The target was the ribonuclease P protein component from Flavobacteriales: MTQKKFTYPTSDKLKSKKRIGQLFAEGKAVKSFPLRLIYIPINEEENVHRNFGVSVSKRNFRKAVHRNRVKRLMRECYRLNQHLLETPTNKGYALMMIYQNNELPEFNALMKATQKLLQKFQIAVSENPIPS

The starting binder was a 121-residue nanobody: QVQLVESGGGLVQPGGSLRLSCAASGITFDFYTVGWYRQAPGKQRELVARSITDVITRYADSVKGRFTISRDNDKSTVYLQMNSLKPEDTAVYYCNIKGVDIRRPRLINSWGQGTQVTVSS

The predicted pose of the binder on its target:
Amino acid sequence: MTQKKFTYPTSDKLKSKKRIGQLFAEGKAVKSFPLRLIYIPINEEENVHRNFGVSVSKRNFRKAVHRNRVKRLMRECYRLNQHLLETPTNKGYALMMIYQNNELPEFNALMKATQKLLQKFQIAVSENPIPS
Amino acid sequence: QVQLVESGGGLVQPGGSLRLSCAASGITFDFYTVGWYRQAPGKQRELVARSITDVITRYADSVKGRFTISRDNDKSTVYLQMNSLKPEDTAVYYCNIKGVDIRRPRLINSWGQGTQVTVSS
Repeated sequence: MTQKKFTYPTSDKLKSKKRIGQLFAEGKAVKSFPLRLIYIPINEEENVHRNFGVSVSKRNFRKAVHRNRVKRLMRECYRLNQHLLETPTNKGYALMMIYQNNELPEFNALMKATQKLLQKFQIAVSENPIPS
Repeated sequence: QVQLVESGGGLVQPGGSLRLSCAASGITFDFYTVGWYRQAPGKQRELVARSITDVITRYADSVKGRFTISRDNDKSTVYLQMNSLKPEDTAVYYCNIKGVDIRRPRLINSWGQGTQVTVSS
């Protein structure tokens, strides 16, 4: 049985220092406690559909092992729920998901927060949502 | 495992209407993407309509204004109202759901068996 892949390809990873700087300086935001998502449009010339990254601050977690554990959970939640994103034609976004709590998350709660966060993002970038 | 049962297909004359239903068992539709796809003989399966959670709906250009997707999350059922049907709408119509079973976090990507829609004089 071929399993549907919800992969996190290297081309989708948010690695550019310049783009990360722009996200924090100019990005718009949506929130779903304990998560915040900041986003900016990607230049059409870059031929990139989506860049995604996660951030967990040293202020909230001093130990790297804890920060990396939270980051891994955040990436997994994104990977499983990226099907909620419908990208407009010729538009891409750089996204940074930020964990804004100092306690390790319960996975199901993080999953629900991720789902709500991505729904809010999709609404925010969809200029004319159609009522259900 | 999630099971999907489509119904409502049949033979109809051009200009007619049909309403397809797809009932899902074993899940609720919160934060699921649900949709209808179709496949004509010898062609690839193509998107007809997609509902992303309760908030966002997308349609193929060929069906805009004629087809309407809706969902009843309490009954775990998705519908496709098909009006002003044309011969080129003839296909097997499949429902699809995609999402995460949060109680046992895993990806669900399930398809129904399909229901035939035939538009002919």

The site was mostly helical, with target Leu80, His83, Leu84 and loop residue Glu86 in one stretch, and Phe107 through Ile123 in another. All three nanobody CDR loops touched it. None of these binders was made or tested, so every structure and outcome is a prediction. Numbering runs sequentially along each chain, without an antibody scheme. Each variant was built on the current lead, the best design up to that point.

## Variant 1: Thr33 and Val100

The p.Thr33Ala + p.Val100Asp variant showed greatly reduced predicted binding. In CDR1, Thr33 had hydrogen-bonded to target His83, while Val100 in CDR3 lay against target Leu80 and Met111. No reliable pose emerged, but losing a hydroxyl and putting a charge beside hydrophobic residues were both plausible costs.

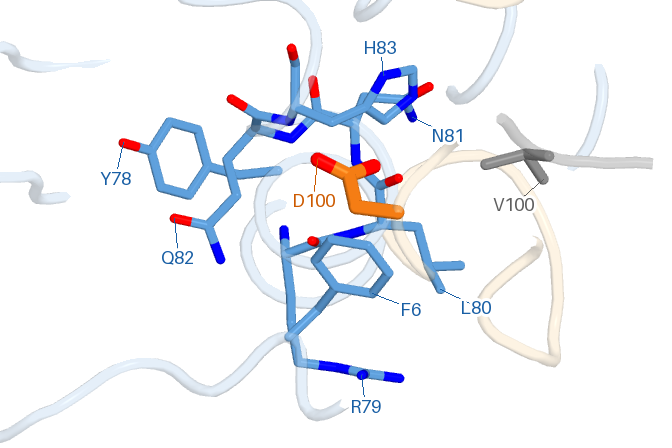
The p.Val100Asp replacement overlaid on the lead's pose, with the old side chain gray, the new one orange and target residues, including Leu80 and His83, blue. These views use one predicted model apiece and draw its polar contacts as dashes; a bond that most other predictions lack is treated as absent in the text.

## Variant 2: Phe31 and Asn109

The p.Phe31Ser + p.Asn109Ala mutant was expected to bind far less avidly than the current lead. Phe31 in CDR1 had rested on target Gln115, Lys116 and Gln119, whereas binder Asn109 had no lasting contact. The new pose was uncertain, though serine probably could not cover the surface the ring had.

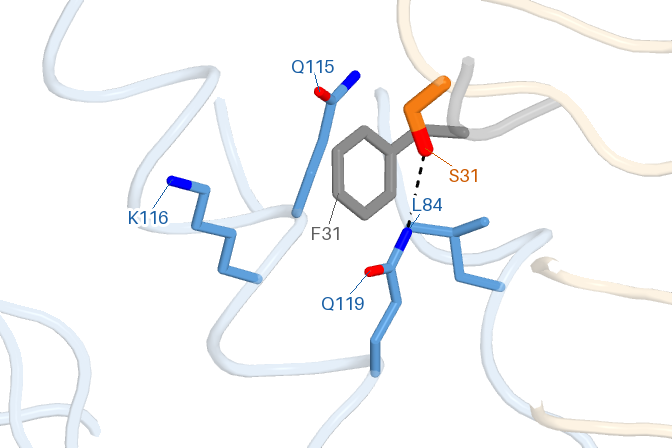
The p.Phe31Ser replacement beside target Leu84, Gln115, Lys116 and Gln119.

## Variant 3: Thr33 and Asp54

With p.Thr33Phe + p.Asp54Asn, the nanobody was predicted to associate much less readily. Phenylalanine could not reproduce threonine's hydrogen bond to target His83, and asparagine removed a CDR2 charge that had no regular target partner. Without a dependable pose, the cause stayed open.

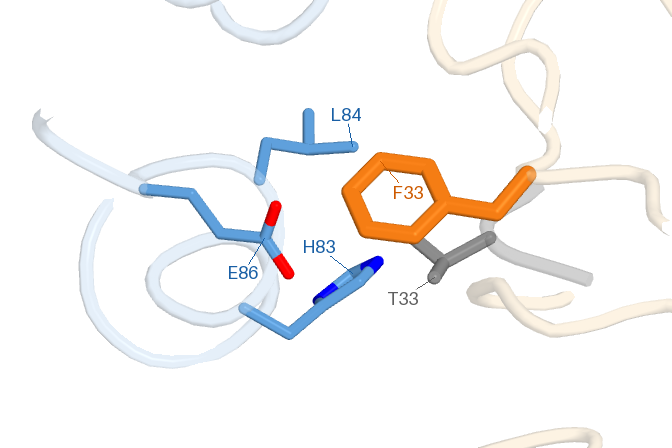
The p.Thr33Phe replacement beside target His83, Leu84 and Glu86.

## Variant 4: Thr53 and Leu107

What p.Thr53Ile + p.Leu107Ile produced was much weaker modelled binding. Thr53 in CDR2 had hydrogen-bonded to target Gln119, while Leu107 in CDR3 only grazed target Leu80. The missing hydroxyl was a reasonable suspect, although the variant could not be placed with confidence.

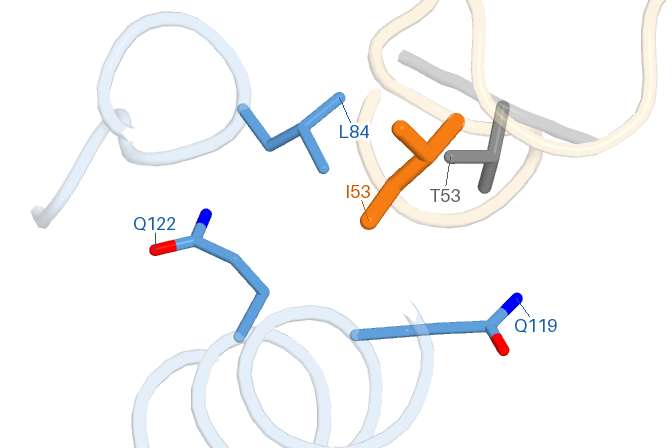
The p.Thr53Ile replacement near target Leu84, Gln119 and Gln122.

## Variant 5: Arg50 and Leu107

Honestly, p.Arg50Lys + p.Leu107Ile looked like a step backward in the predictions. Arg50 in CDR2 had formed a salt bridge with target Glu86. Lysine kept the charge but may have lacked arginine's reach and geometry. The pose was unresolved, and a cost from binder Ile107, replacing the leucine near target Leu80, remained possible.

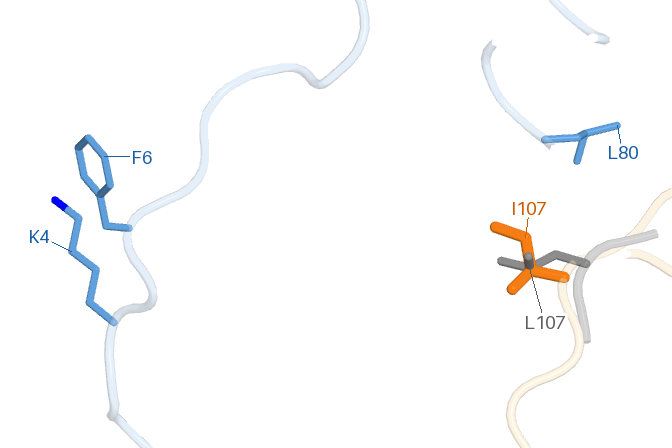
The p.Leu107Ile replacement near target Lys4, Phe6 and Leu80.

## Variant 6: Phe31 and Val100

For p.Phe31Gln + p.Val100Ile, computed affinity declined sharply. No trustworthy pose was available to show why. Glutamine gave up the aromatic face that had met target Gln115, Lys116 and Gln119, and the larger isoleucine may have crowded target Leu80 and Met111.

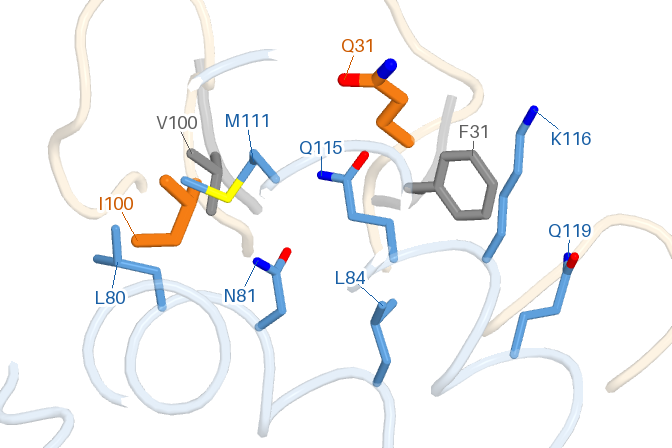
The p.Phe31Gln + p.Val100Ile replacements overlaid on the lead's pose, near target Leu80, Met111, Gln115 and Gln119.

## Variant 7: Thr33 and Thr57

The p.Thr33Val + p.Thr57Lys variant showed reduced predicted binding. Binder Val33 touched target His83 without threonine's hydrogen bond, and Lys57 in CDR2 lost the contact with target Ile130. Binder Ile52 also let go of target Leu84. Gains elsewhere, including a bond from the binder's Phe31 backbone to target His83, apparently did not compensate.

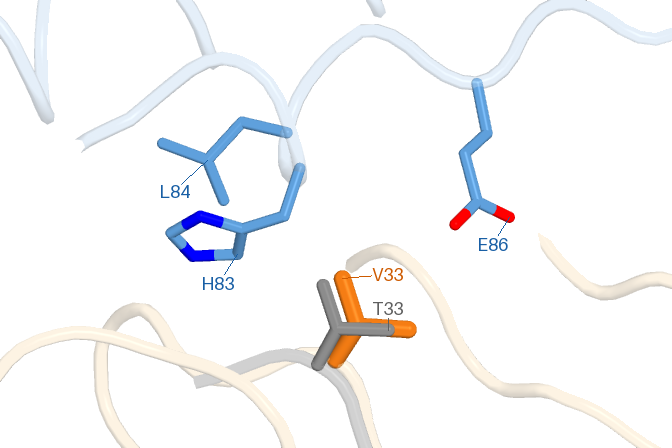
The p.Thr33Val replacement beside target His83, Leu84 and Glu86.

## Variant 8: Val100 and Ile102

The p.Val100Ala + p.Ile102Ser mutant was expected to bind more avidly, and it displaced the starting design as the current lead. In CDR3, Ala100 kept contact with target Leu80, gave up Met111 and gained a backbone hydrogen bond to Gln115. Binder Ser102 still met target Asn108 and Met111, though no longer Lys112. Smaller side chains may have let the loop settle better, but neither replacement was tried alone.

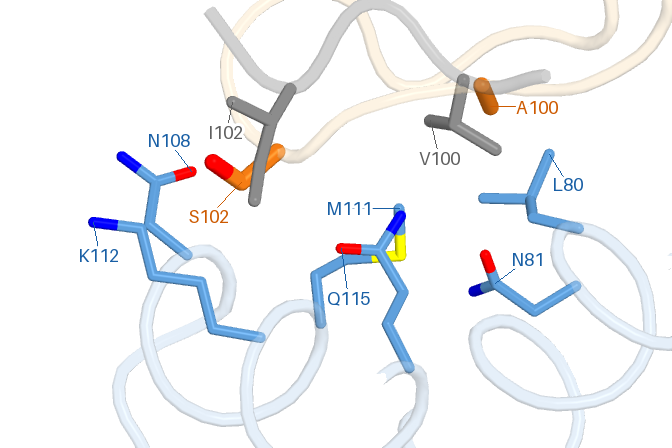
The p.Val100Ala + p.Ile102Ser replacements near target Leu80, Asn108, Met111 and Gln115.

## Variant 9: Ile56 and Asp101

With p.Ile56Gln + p.Asp101Arg, association was predicted to be far less favorable. Ile56 in CDR2 had leaned on target Gln122, while Asp101 in CDR3 only skimmed target Met111 and Gln115. Lost nonpolar packing or the charge reversal could have mattered, and the uncertain pose could not distinguish them.

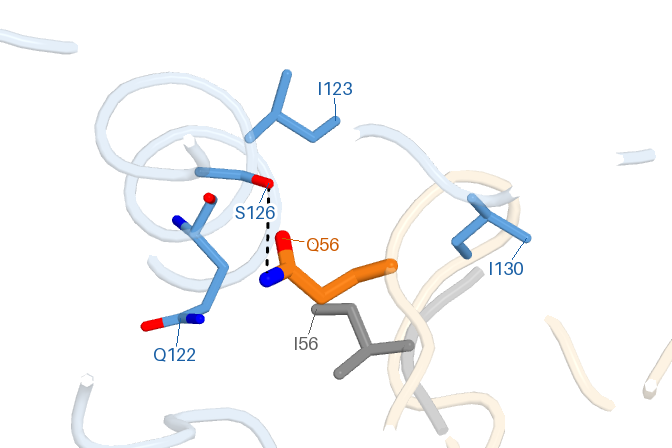
The p.Ile56Gln replacement near target Gln122, Ile123, Ser126 and Ile130.

## Variant 10: Tyr32 and Ala100

What p.Tyr32Ile + p.Ala100Pro produced was much weaker computed binding, with no convincing pose. Tyr32 in CDR1 had hardly reached target His83, but binder Ala100 had touched target Leu80 and bonded to Gln115 through its backbone. Proline restricts the backbone and lacks an amide hydrogen, so it may have disturbed that arrangement.

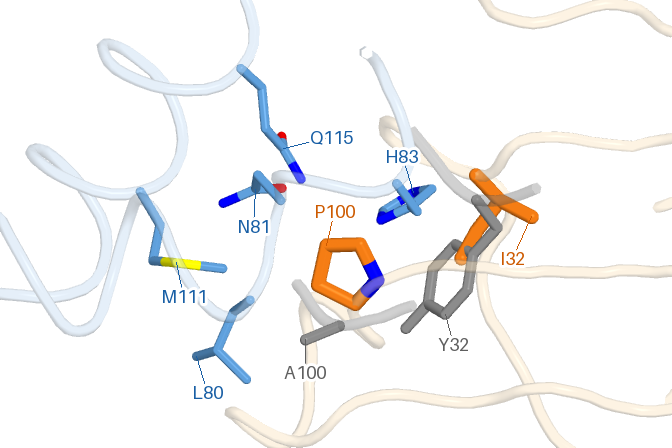
The p.Tyr32Ile + p.Ala100Pro replacements near target Leu80, His83, Met111 and Gln115.

## Variant 11: Tyr32 and Pro105

The p.Tyr32Ala + p.Pro105Arg mutant looked like an improvement in the predictions and became the current lead. Binder Ala32, like tyrosine, only brushed target His83. Arg105 in CDR3 kept proline's contact with target Phe107 and added a backbone hydrogen bond to target Arg79, perhaps helped by a freer backbone.

Elsewhere, binder Thr53 regained its bond to target Gln119, binder Arg58 lost its packing and salt bridge with target Glu86, and binder Ala100 lost its bond to target Gln115. The net gain could not be assigned to either replacement.

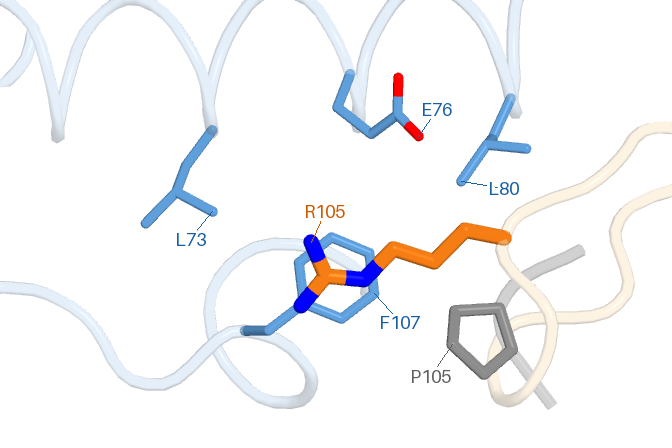
The p.Pro105Arg replacement near target Leu73, Glu76, Leu80 and Phe107.

## Variant 12: Ile52 and Ile56

For p.Ile52Trp + p.Ile56Lys, predicted affinity fell steeply. In CDR2, Ile52 had sat against target Leu84 and Glu86, and Ile56 against target Gln122. Tryptophan may have been too bulky, or lysine a poor substitute for a nonpolar branch, but there was no reliable pose to check.

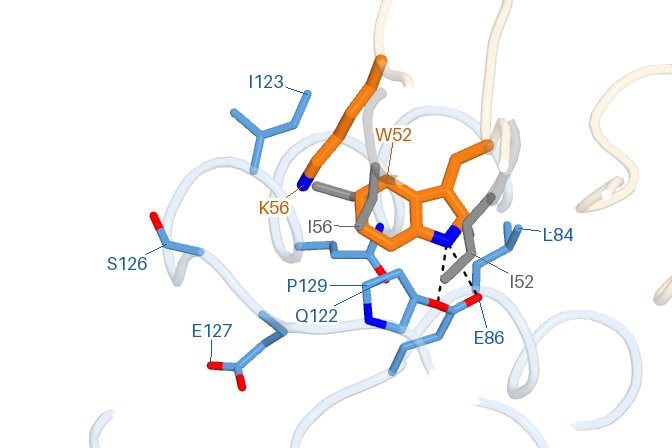
The p.Ile52Trp + p.Ile56Lys replacements near target Leu84, Glu86, Gln122 and Ile123.

## Variant 13: Thr33 and Arg105

The p.Thr33Tyr + p.Arg105Gly variant showed greatly reduced modelled binding and no settled pose. Binder Thr33 had bonded to both the backbone and side chain of target His83, which tyrosine was unlikely to mimic. Glycine left no side chain to meet target Phe107 and may also have loosened CDR3.

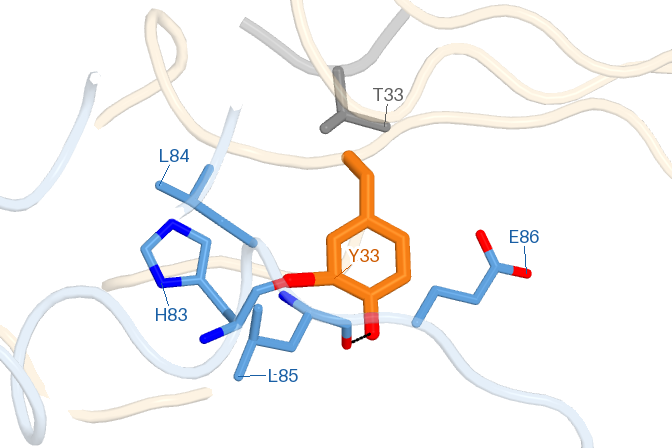
The p.Thr33Tyr replacement beside target His83, Leu84, Leu85 and Glu86.

## Variant 14: Thr53 and Arg105

The p.Thr53Ser + p.Arg105Trp mutant was expected to bind far less avidly. Binder Ser53 kept the hydrogen bond to target Gln119 and added a backbone bond to it. Binder Trp105 still lay against target Phe107 but lost the backbone bond to target Arg79. That loss suggested tryptophan was at fault, without fully explaining so large a drop.

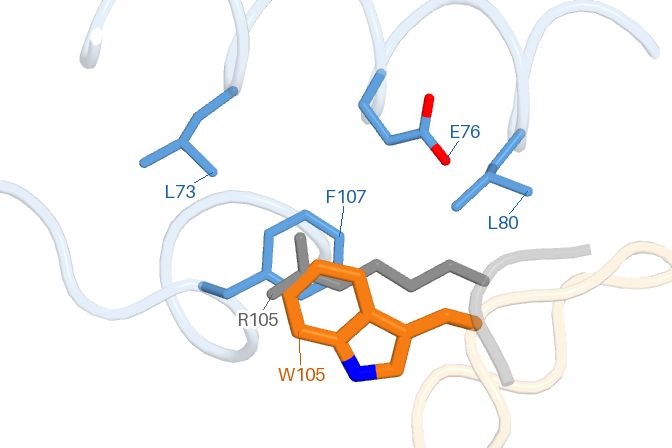
The p.Arg105Trp replacement near target Leu73, Glu76, Leu80 and Phe107.

## Variant 15: Thr53 and Gly99

With p.Thr53Ser + p.Gly99Ser, the nanobody was predicted to associate more readily, and it became the current lead. Binder Ser53 again held target Gln119 through side chain and backbone. In CDR3, Gly99 had grazed target Leu80 and His83, and Ser99 grazed only the latter.

Binder Arg58 and Ala100 regained contact with target Glu86 and Met111, respectively, and binder Ser102 bonded to target Asn108, although binder Leu107 came off target Leu80. Since Ser53 appeared in both this variant and the previous one, Trp105 looked the likelier cause of that earlier drop. The separate worth of each new serine remained unknown.

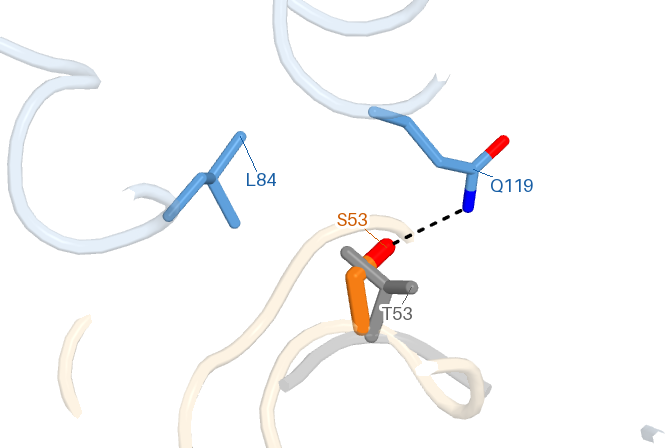
The p.Thr53Ser replacement beside target Leu84 and Gln119.

## Variant 16: Arg50 and Ile56

What p.Arg50Asn + p.Ile56Glu produced was far weaker predicted binding. Asparagine could not maintain the salt bridge to target Glu86. Binder Ile56 had by then only skirted target Gln122, Ser126 and Ile130, so glutamate had little packing to disrupt, though its charge may have been unwelcome. The pose was too uncertain to confirm either idea.

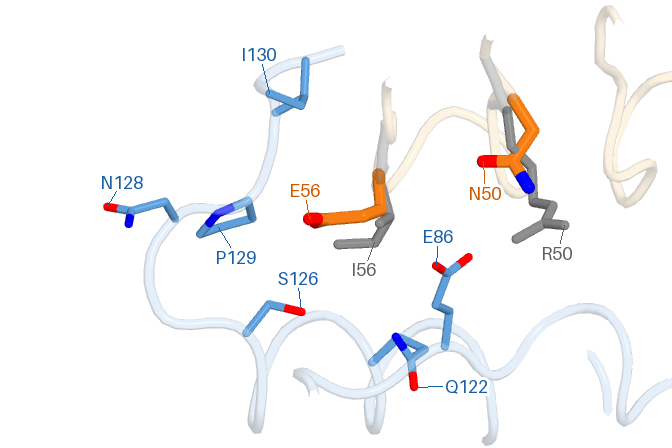
The p.Arg50Asn + p.Ile56Glu replacements overlaid on the lead's pose, near target Glu86, Gln122, Ser126 and Ile130.

## Variant 17: Phe31 and Ile52

Honestly, p.Phe31Leu + p.Ile52Leu looked like a big step backward in computed binding. Binder Phe31 had spanned target Leu84, Gln115, Lys116 and Gln119, but leucine reached only Gln115. Binder Leu52 kept target Glu86 and lost Leu84, while several CDR3 contacts with target Asn108 and Met111 also vanished. Shape apparently mattered here as well as hydrophobicity.

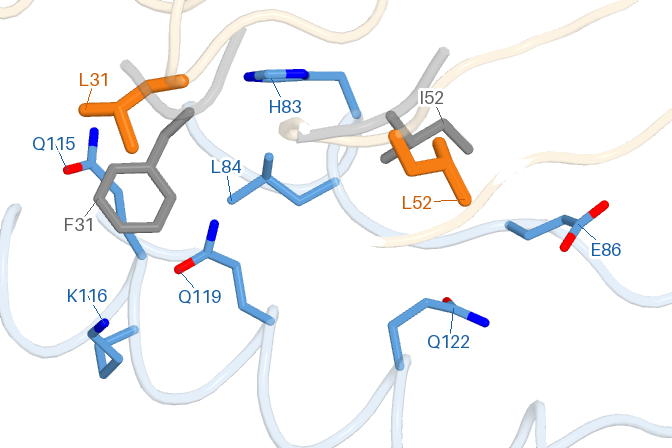
The p.Phe31Leu + p.Ile52Leu replacements near target Leu84, Glu86, Gln115 and Gln119.

## Variant 18: Thr33 and Lys98

For p.Thr33Tyr + p.Lys98Arg, predicted affinity held about steady, and the current lead stayed. Binder Tyr33 traded threonine's hydrogen bonds for packing on target His83, which Arg98 in CDR3 contacted as lysine had. New bonds from the binder's Phe31 backbone to target His83, and from binder Arg58 to the target's Asn128 backbone, may have compensated. Tyrosine could therefore fit, so its earlier poor showing probably depended on Gly105 or the different lead.

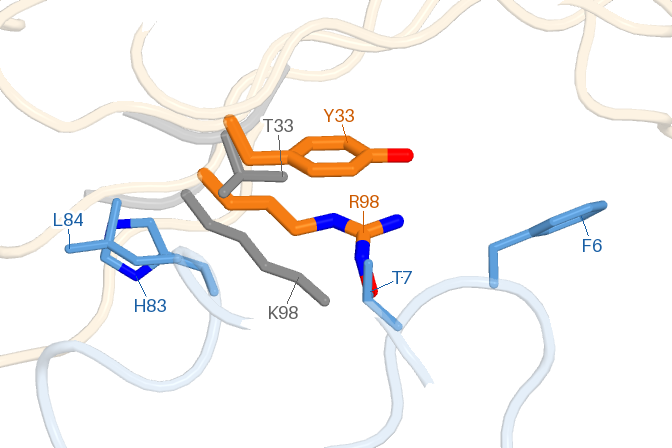
The p.Thr33Tyr + p.Lys98Arg replacements near target Phe6, Thr7, His83 and Leu84.

## The final design and what the predictions favor

The best design overall was variant 15, predicted to bind far better than the start. It carried p.Tyr32Ala + p.Thr53Ser + p.Gly99Ser + p.Val100Ala + p.Ile102Ser + p.Pro105Arg.

Its sequence was: QVQLVESGGGLVQPGGSLRLSCAASGITFDFATVGWYRQAPGKQRELVARSISDVITRYADSVKGRFTISRDNDKSTVYLQMNSLKPEDTAVYYCNIKSADSRRRRLINSWGQGTQVTVSS

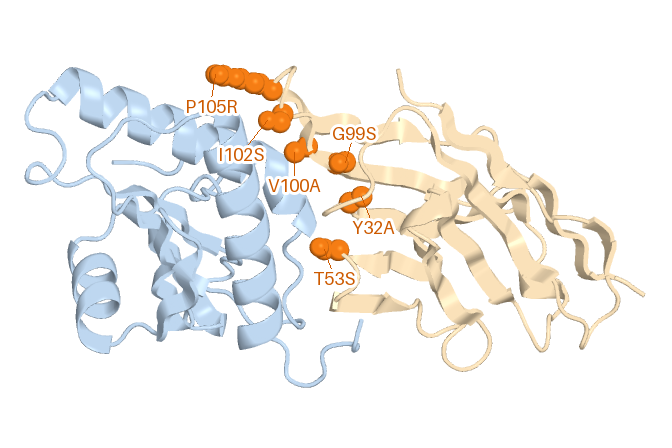
The whole final complex, with the target pale blue, the binder pale orange and side chains that differ from the start as orange spheres.

Because replacements came in pairs, preferences at single positions are inferences. In CDR1 and CDR2, the predictions favored Phe31 across target Leu84 and the helix bearing Gln115 and Gln119, with binder Ile52 against target Leu84 and binder Arg50 paired with target Glu86. They also favored a small hydroxyl side chain at binder position 53 for target Gln119. Target His83 was well served by binder Thr33 and Lys98, although tyrosine and arginine together did about as well.

In CDR3, the predictions favored small residues, with Ala100 and Ser102 facing target Leu80, Asn108 and Met111. Arginine at binder position 105, introduced alongside Ala32, suited the spot beside target Phe107.

They argued against removing the binder's ring at 31, reshaping Ile52, replacing Arg50 or dropping the hydroxyl at 53. Variants with polar or charged residues at 56, with aspartate, isoleucine or proline at 100, or with glycine or tryptophan at 105 also fared poorly, making those choices to avoid.